The binder covers a patch of strands and loops on a bacterial DUF2846 domain-containing protein, a surface that mixes aromatic, polar and charged side chains. The binder is a nanobody, numbered sequentially along its chain rather than by an antibody scheme. Every structure here is modelled, and every verdict on binding is a prediction drawn from those models, not a measurement.

Target sequence: MAVPPIPAGEARLWFYRDGGPYEIQASPYLRLNGRVTGIAEPDGAFYRDVAPRHYVVTVDSYLDSYVYQFASIDLAAGKEAYVKVLSMRRDKASGETGFARDIFYTRIIPADTARAEAAPRRFYGGS

Starting nanobody: EVQLVESGGGLVQAGGSLRLSCVASGINSNLLHMAWYRQPPGNERDWVATIERRGTSSADSVKGRFTVSRDNAKNTLYLQMNSLEPEDTATYYCWDFKKNIWGQGTLVTVSS

The predicted pose of the binder on its target:
Amino acid sequence: MAVPPIPAGEARLWFYRDGGPYEIQASPYLRLNGRVTGIAEPDGAFYRDVAPRHYVVTVDSYLDSYVYQFASIDLAAGKEAYVKVLSMRRDKASGETGFARDIFYTRIIPADTARAEAAPRRFYGGS
Amino acid sequence: EVQLVESGGGLVQAGGSLRLSCVASGINSNLLHMAWYRQPPGNERDWVATIERRGTSSADSVKGRFTVSRDNAKNTLYLQMNSLEPEDTATYYCWDFKKNIWGQGTLVTVSS
């Protein structure tokens, strides 16, 4: 897909997620240094143009489980990084009602791999 | 429910030292995933240092001068700041990035 060049003095952070067969109804919030930057739509990709700085990237998880993960990245002007949103299957506990919820987490993926993985995703916006 | 309260800020001359404290309180409060950020006047918050299960890391601008540590018995996170420079002037915040809870901040002013 064609996107505008990175604005001068900024960096670009991509977010992408596969469709996953386990929790296609969930679109958890993604945060940069605690501030919401977007939602992780299934089988989707988006980007944000941001100031060059250190970011702690988190994704909200609906469980009180400790598997809530983070990733850290130092972004320099003119550079890109790629955050993959992943999930782990969680089976329902005995007596629990409703559907099982996946546990979401994030990883920084090397650029060549991430571009290949993100390419087939539905692009739903840029900053 | 969980609260973070920073303290220890103040006015200090360049070359001086300060130790900031961040006391965590509330049910299930802990210091497992914590960071220090700072907000210089008129600027956005910048990362200073992180402490988490694998250890600590810090921004290049403070490496060797600032040390993060914790005292679990006191449920307190510390930031030891040595060789302070005027560019370190900022409001310093502790952040529990698992719970996404910030403290109110403590002001550090470094005079030249």
């Amino acid at each position: 897909m064609a996107v505008p060049p990175i604005p001068a003095g900024e960096a670009r952070l991509w977010f992408y997620r596969d469709g996953g067969p386990y929790e296609i109804q969930a679109s958890p919030y993604l945060r940069l240094n605690g501030r919401v930057t977007g939602i992780a739509e299934p089988d989707g990709a988006f980007y944000r143009d941001v100031a060059p700085r250190h970011y702690v990237v988190t994704v909200d998880s609906y469980l009180d489980s400790y598997v809530y993960q983070f990733a850290s990245i130092d972004l320099a002007a003119g550079k890109e990084a790629y955050v993959k949103v992943l999930s782990m299957r969680r089976d329902k506990a005995s007596g629990e009602t409703g559907f099982a919820r996946d546990i979401f987490y994030t990883r920084i993926i090397p650029a060549d791999t991430a571009r290949a993985e993100a390419a087939p995703r539905r692009f739903y916006g840029g900053s | 429910e969980v609260q973070l309260v920073e303290s220890g800020g103040g006015l200090v001359q360049a070359g001086g030292s300060l130790r900031l404290s961040c006391v965590a309180s509330g049910i299930n409060s802990n210091l497992l995933h914590m960071a220090w950020y700072r907000q210089p006047p008129g600027n956005e918050r910048d990362w200073v240092a992180t402490i988490e299960r694998r250890g600590t890391s810090s921004a290049d601008s403070v490496k060797g001068r600032f040390t993060v540590s914790r005292d679990n018995a006191k449920n307190t996170l510390y930031l030891q700041m040595n060789s302070l420079e005027p560019e370190d002037t900022a409001t310093y915040y502790c952040w529990d990035f698992k719970k996404n809870i910030w403290g109110q901040g403590t002001l550090v002013t470094v005079s030249s």

At the start, the nanobody's CDR loops meet target G34, V56, Y66 and F70, while its framework meets target N33, R53 and H54. Each step makes swaps in the best design so far and is compared with it. Swapped residues are always the binder's, and the residues they touch are the target's.

Q: What happens with E52→L + R53→W + W95→N? E52 rests on target F70, binder R53 on Y66, and W95 on target N33, G34 and V56.

A: The design ranks far worse, and the model cannot place it reliably. Losing the broad tryptophan ring is a plausible cause, but the three swaps cannot be separated.

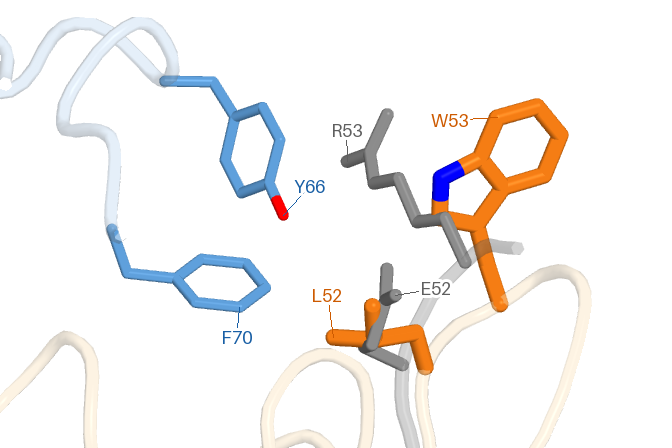
E52→L and R53→W, overlaid on the earlier pose near target Y66 and F70, with old side chains gray, new ones orange and target residues blue. The close-ups each come from a single predicted structure, whose polar contacts are dashed; the discussion ignores those that don't recur across predictions.

Q: And E52→T + K98→G, where E52 lies against target F70 and K98 against Y66?

A: It ranks about the same, so the starting design stays. Threonine still reaches F70, while glycine only grazes D64. Neither the glutamate's charge nor the lysine's contact seems essential.

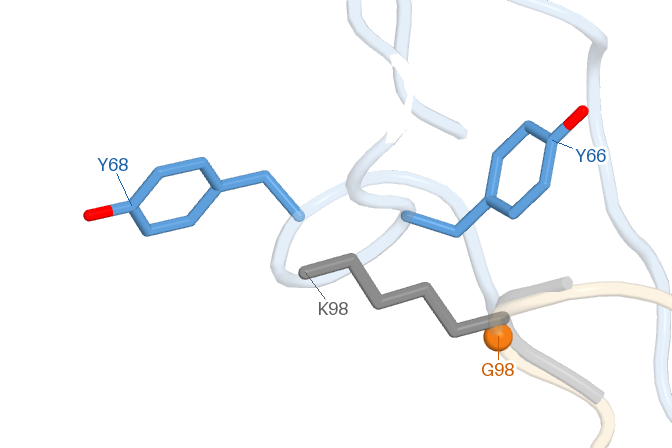
K98→G, with target Y66 and Y68.

Q: R54 brushes target F70, and N100 sits on G34, hydrogen bonding to its backbone. What follows from R54→Y + N100→D?

A: The pair is predicted to destabilize the complex greatly, and no dependable pose emerges. Aspartate lacks asparagine's hydrogen bond donor, which may matter beside a backbone, though the tyrosine could also be responsible.

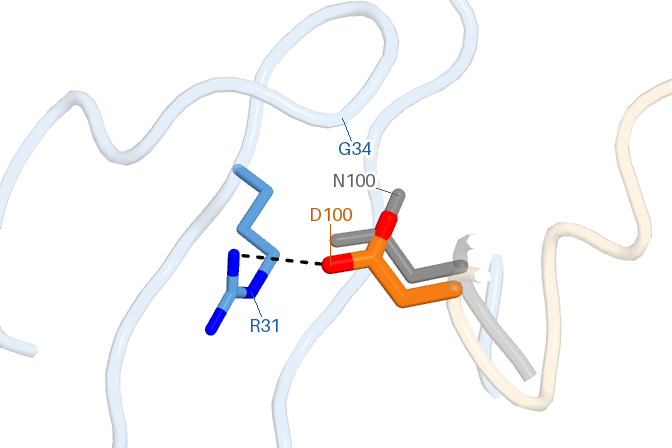
N100→D, with target R31 and G34.

Q: How does S58→Y + K98→L fare? S58 has no lasting contact, and K98 leans on target Y66.

A: It scores above the start and becomes the best design so far. Y58 also stays clear of the target, while L98 settles against S65 and F70. Leucine beside an aromatic ring is a natural hydrophobic match and the likelier explanation, although the swaps came together.

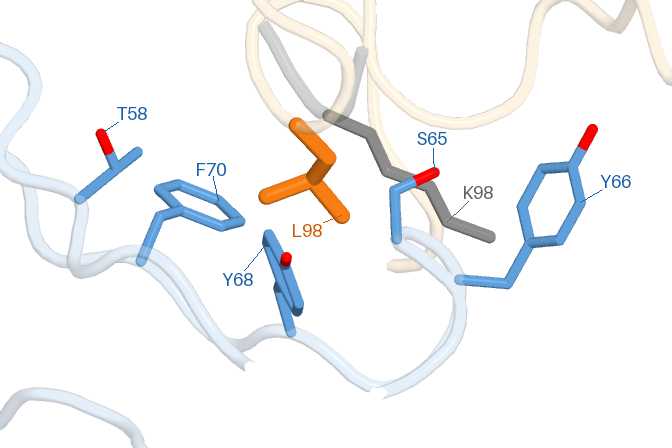
K98→L, with target S65, Y66 and F70.

Q: Now take H33→N + L98→G, with H33 just skimming target F70 and L98 against S65 and F70. What do you expect?

A: This one scores far below the best design so far. Binder N33 only skims Y66, V67 and F70, and G98 hardly reaches D64 and Q69. Binder E44 gains a salt bridge to target R53, and F97 meets T58, but these apparently cannot make up for the lost leucine packing.

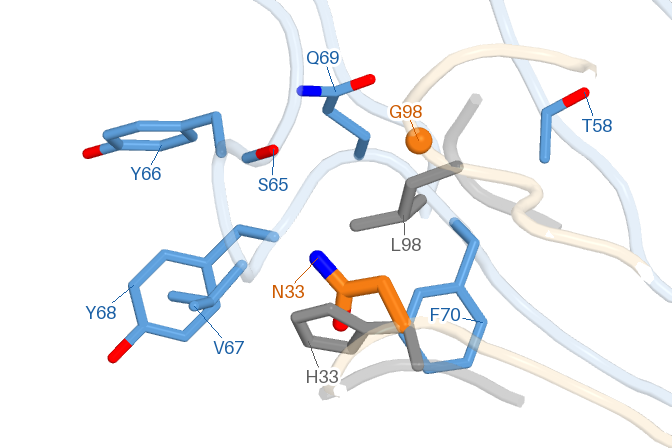
L98→G and H33→N, with target S65, Y66, V67 and F70.

Q: Neither S29 nor R53 of the binder now holds a steady contact. What does S29→Y + R53→P do?

A: It is predicted to stabilize the complex, and both swaps are carried forward. Neither new residue touches the target steadily. However, H33 now lies on V67 and hydrogen bonds to its backbone, and R54 meets Y68, while L98 leaves S65. Proline restricts the backbone, so it may help position CDR2.

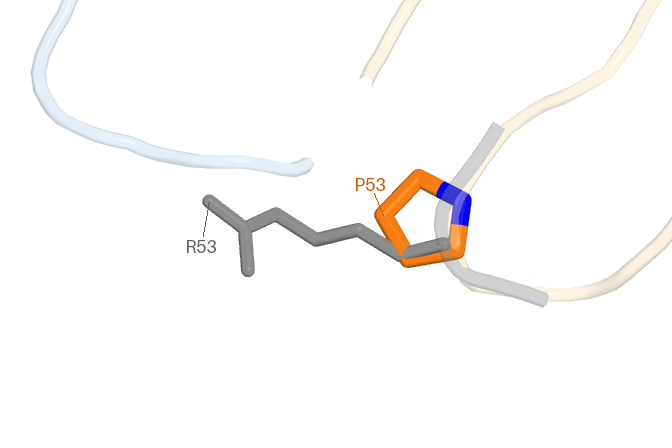
R53→P, with no target residue near enough to draw.

Q: H33 holds target V67 and F70, F97 covers V56 and F70, and L98 touches Q69 and F70. Where does H33→N + F97→I + L98→R land?

A: It scores level with the best design so far, which stays. Binder N33 and I97 keep only F70, and R98 forms a salt bridge with D64. That charge pair may offset the lost contacts.

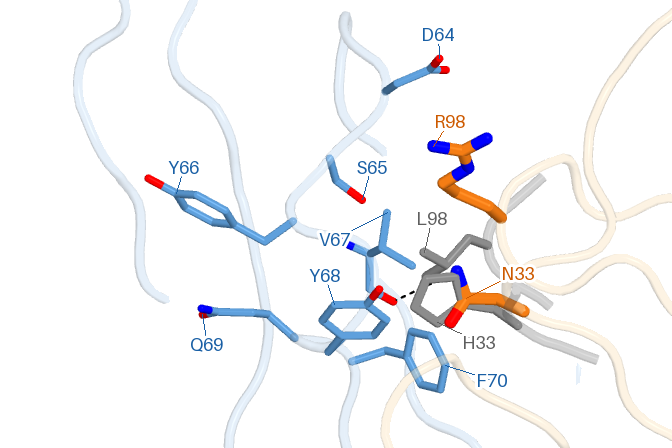
L98→R and H33→N, with target D64, V67, Q69 and F70.

Q: What about E52→T + F97→I, when both old residues touch target F70 and F97 also reaches V56?

A: The ranking is essentially unchanged, and neither swap is kept. Both new residues meet F70, although the V56 contact goes, as does H33's hydrogen bond to V67. Position 97 apparently need not be aromatic.

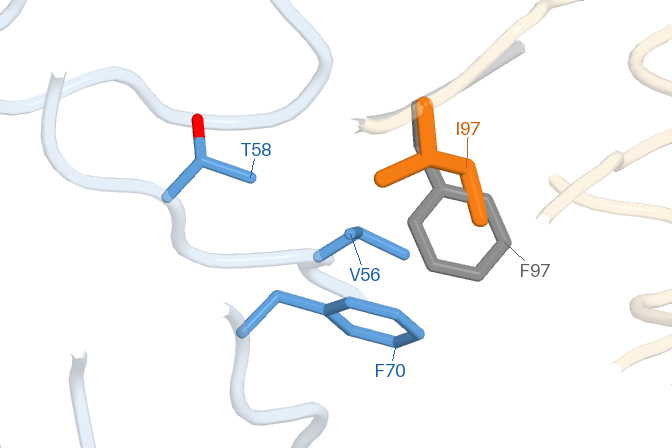
F97→I, with target V56, T58 and F70.

Q: With R54 on target Y68 and F97 on V56 and F70, what comes of R54→Y + F97→T?

A: The variant ranks much worse and has no trustworthy pose. Threonine brings a hydroxyl to a hydrophobic spot, which may be costly. Yet R54→Y also appeared in an earlier large drop, so either could be the cause.

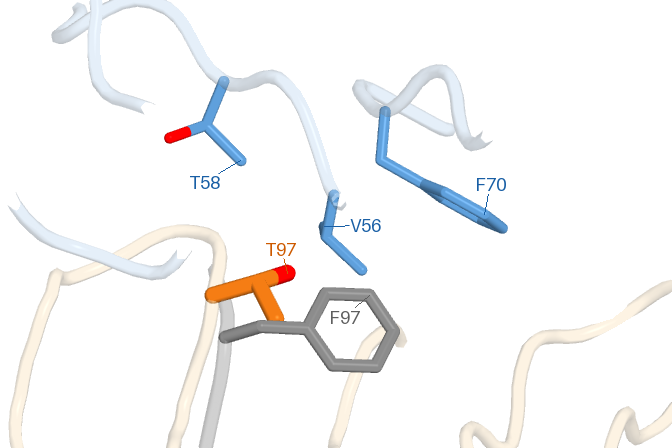
F97→T, with target V56, T58 and F70.

Q: Consider E52→S + F97→I + L98→R. All three old residues touch target F70, with F97 also on V56 and L98 on Q69. How does it compare?

A: It ranks about even and is set aside. S52 keeps F70, I97 keeps V56 and F70, and R98 lies along D64 and Q69. Binder T50 gains F70 and R54 gains V67, which H33 releases. The gains and losses seem to cancel.

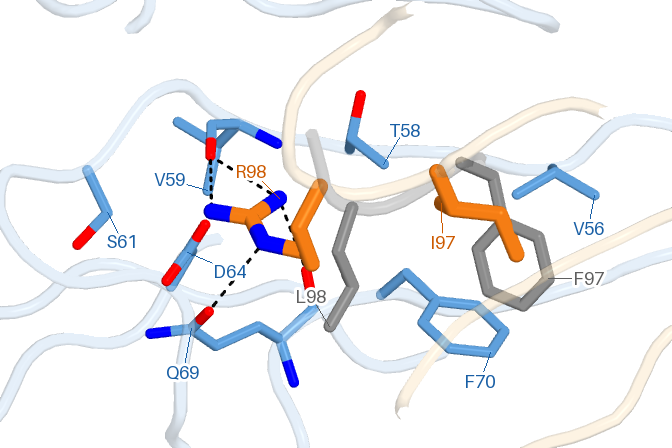
L98→R and F97→I, with target V56, D64, Q69 and F70.

Q: What is the effect of R54→G + L98→R, given R54 on target Y68 and L98 on Q69 and F70?

A: The model predicts that it strongly destabilizes the complex. G54 has no stable contact, R98 just brushes D64, S65 and Y66, and H33 loses its hydrogen bond to V67. Since R98 was tolerated in other combinations, suspicion falls on removing R54, whose flat guanidinium group suits an aromatic neighbour.

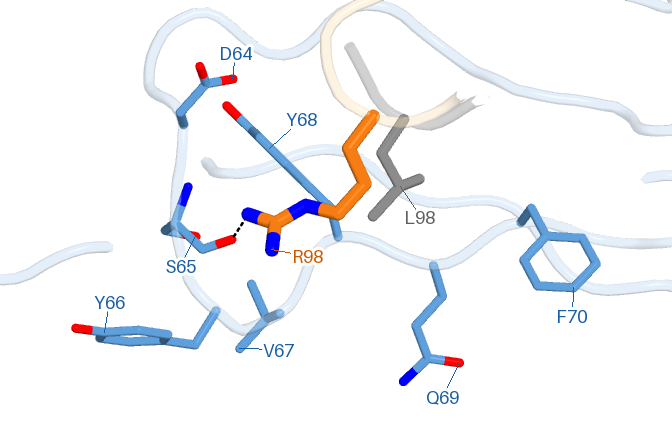
L98→R, with target D64, S65, Y66, Q69 and F70.

Q: N30 makes no steady contact, H33 holds target V67 and F70, and F97 covers V56 and F70. What happens with N30→K + H33→N + F97→I?

A: It ranks better, and all three swaps enter the best design so far. K30 stays off the target, binder N33 keeps only F70, I97 retains both partners, and L98 gains D64. Smaller side chains may let CDR3 sit closer, but the contacts do not show which swap helps.

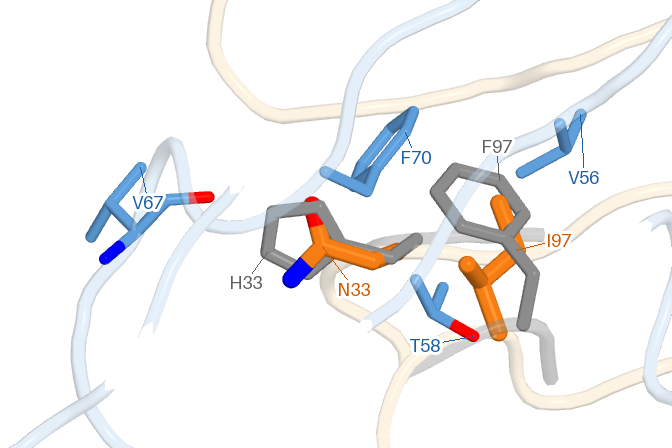
F97→I and H33→N, with target V56, V67 and F70.

Q: How about R54→Y + L98→Y? R54 lies on target Y68, and L98 now spans D64, Q69 and F70.

A: It scores below the best design so far. Y54 finds no lasting partner, and Y98 keeps only Q69. The rigid rings seem to fit these spots less well than the side chains they replace.

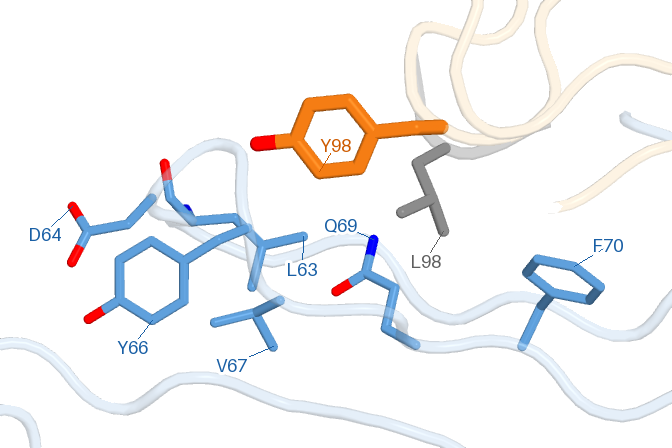
L98→Y, with target D64, Q69 and F70.

Q: E52 touches target F70, and I97 touches V56 and F70. What does E52→D + I97→D give?

A: It ranks far worse, with no reliable placement. Position 52 has accepted shorter side chains before, so the likelier problem is a charge at 97, which would have to shed water to sit against hydrophobic partners.

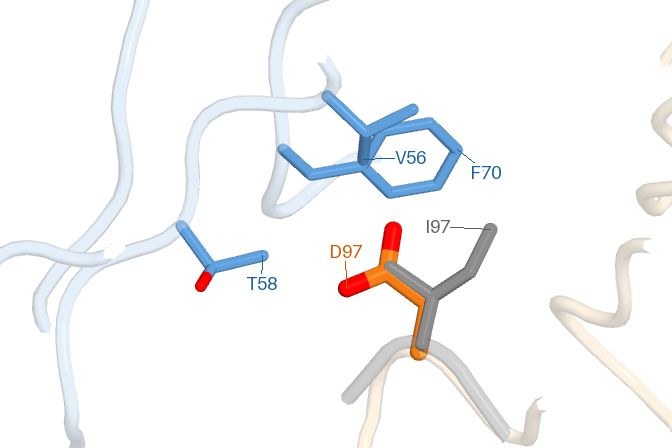
I97→D, overlaid on the earlier pose, with target V56, T58 and F70.

Q: T50 grazes target F70, I97 sits on V56 and F70, and K99 forms a salt bridge with D64. What of T50→I + I97→L + K99→N?

A: The trio is predicted to destabilize the complex by a wide margin. I50 presses on F70 and L97 keeps both partners, but N99 loses the salt bridge and L98 also leaves D64. Losing that hold on D64 probably matters, though crowding around F70 could contribute.

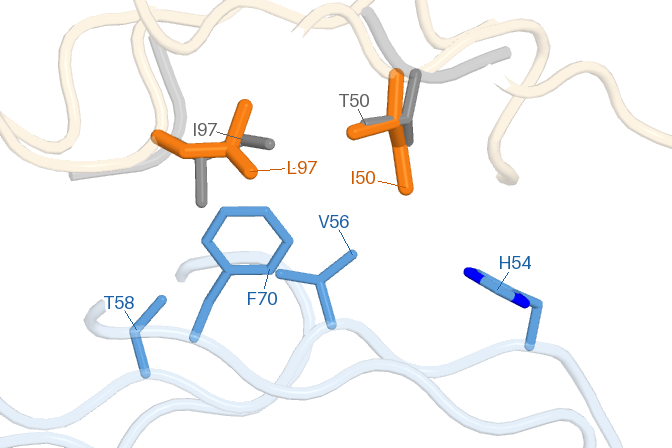
I97→L and T50→I, with target V56, T58 and F70.

Q: Where does R54→W + W95→Y + L98→T rank? R54 meets target Y68, W95 covers target N33, G34 and V56, and L98 spans D64, Q69 and F70.

A: It ranks worse. W54 has no steady contact, Y95 only grazes G34, and T98 skims S65, Y66 and F70. Binder N100 trades G34, hydrogen bond included, for R31. Packing thins at all three sites, so the cost may be shared.

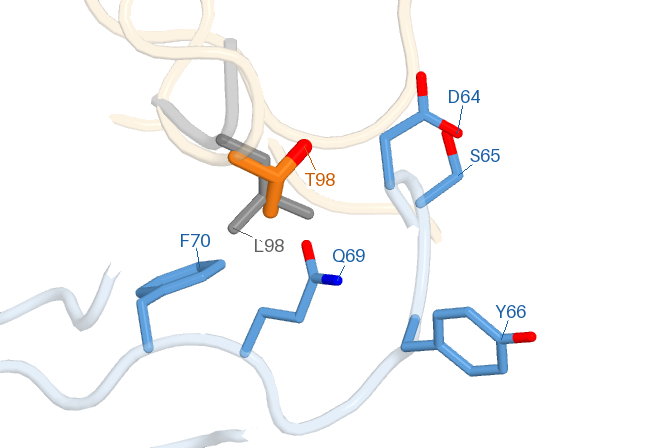
L98→T, with target D64, S65, Y66, Q69 and F70.

Q: With T50 lightly touching target F70 and I97 on V56 and F70, how does T50→N + I97→F do?

A: It scores far below the best design so far. N50 brushes V56 and S72, and F97 keeps both partners, but binder N33 loses F70 and L98 loses D64. Phenylalanine served in earlier designs, so the trouble may be N50, or the ring's fit among its changed neighbours.

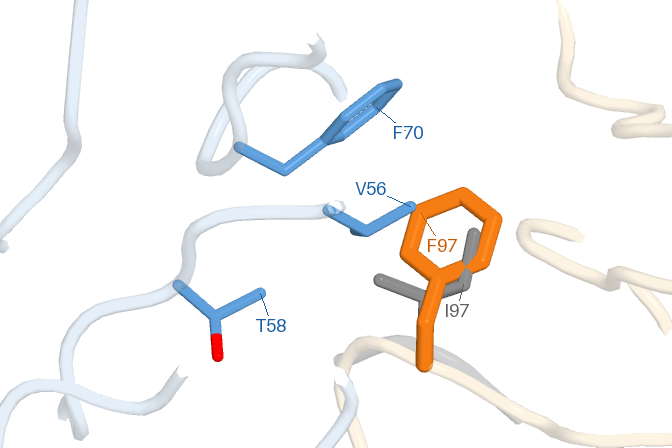
I97→F, with target V56, T58 and F70.

Q: And R54→M + L98→W, replacing the residues on target Y68 and on D64, Q69 and F70?

A: The design ranks worse. M54 holds no steady contact, and W98 lies on Y68 instead of leucine's three partners. The indole may be too bulky for leucine's place.

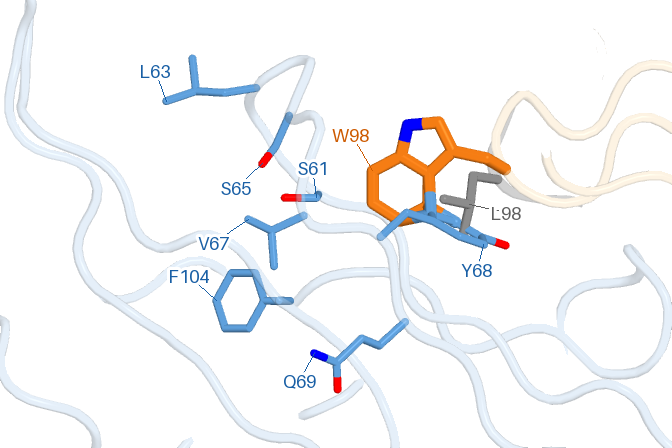
L98→W, with target S65, V67, Y68 and Q69.

The best design overall comes from step 12 and carries S29→Y + N30→K + H33→N + R53→P + S58→Y + F97→I + K98→L. It ranks far better than the start, and its predicted interface is confident.

Final nanobody: EVQLVESGGGLVQAGGSLRLSCVASGINYKLLNMAWYRQPPGNERDWVATIEPRGTSYADSVKGRFTVSRDNAKNTLYLQMNSLEPEDTATYYCWDILKNIWGQGTLVTVSS

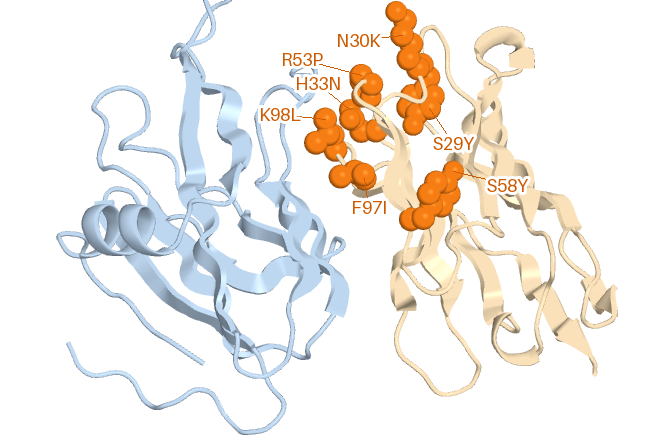
The whole final complex, with the target pale blue, the binder pale orange and side chains that differ from the start as orange spheres.

What does this target want? The predictions favor hydrophobic cover for target V56 and F70, from isoleucine or phenylalanine at binder position 97 and leucine at 98. Binder N33 and E52 also border F70, and position 52 tolerates serine or threonine. Along the same target loop, the favored design sets P53 on V67, R54 on Y68 and the positive K99 against D64.

Nearby, binder W95 covers target N33, G34 and V56, and N100 hydrogen bonds to the G34 backbone. The framework contacts, never varied, pair binder Y37 with target N33, W47 with H54, and the acidic E44 and D46 with target R53.

The predictions argue against polar or charged residues at 97, large rings at 98, and replacing binder T50, R54, W95, K99 or N100. Every variant making one of those changes ranks worse, although each also carries another swap, so no single cause is established.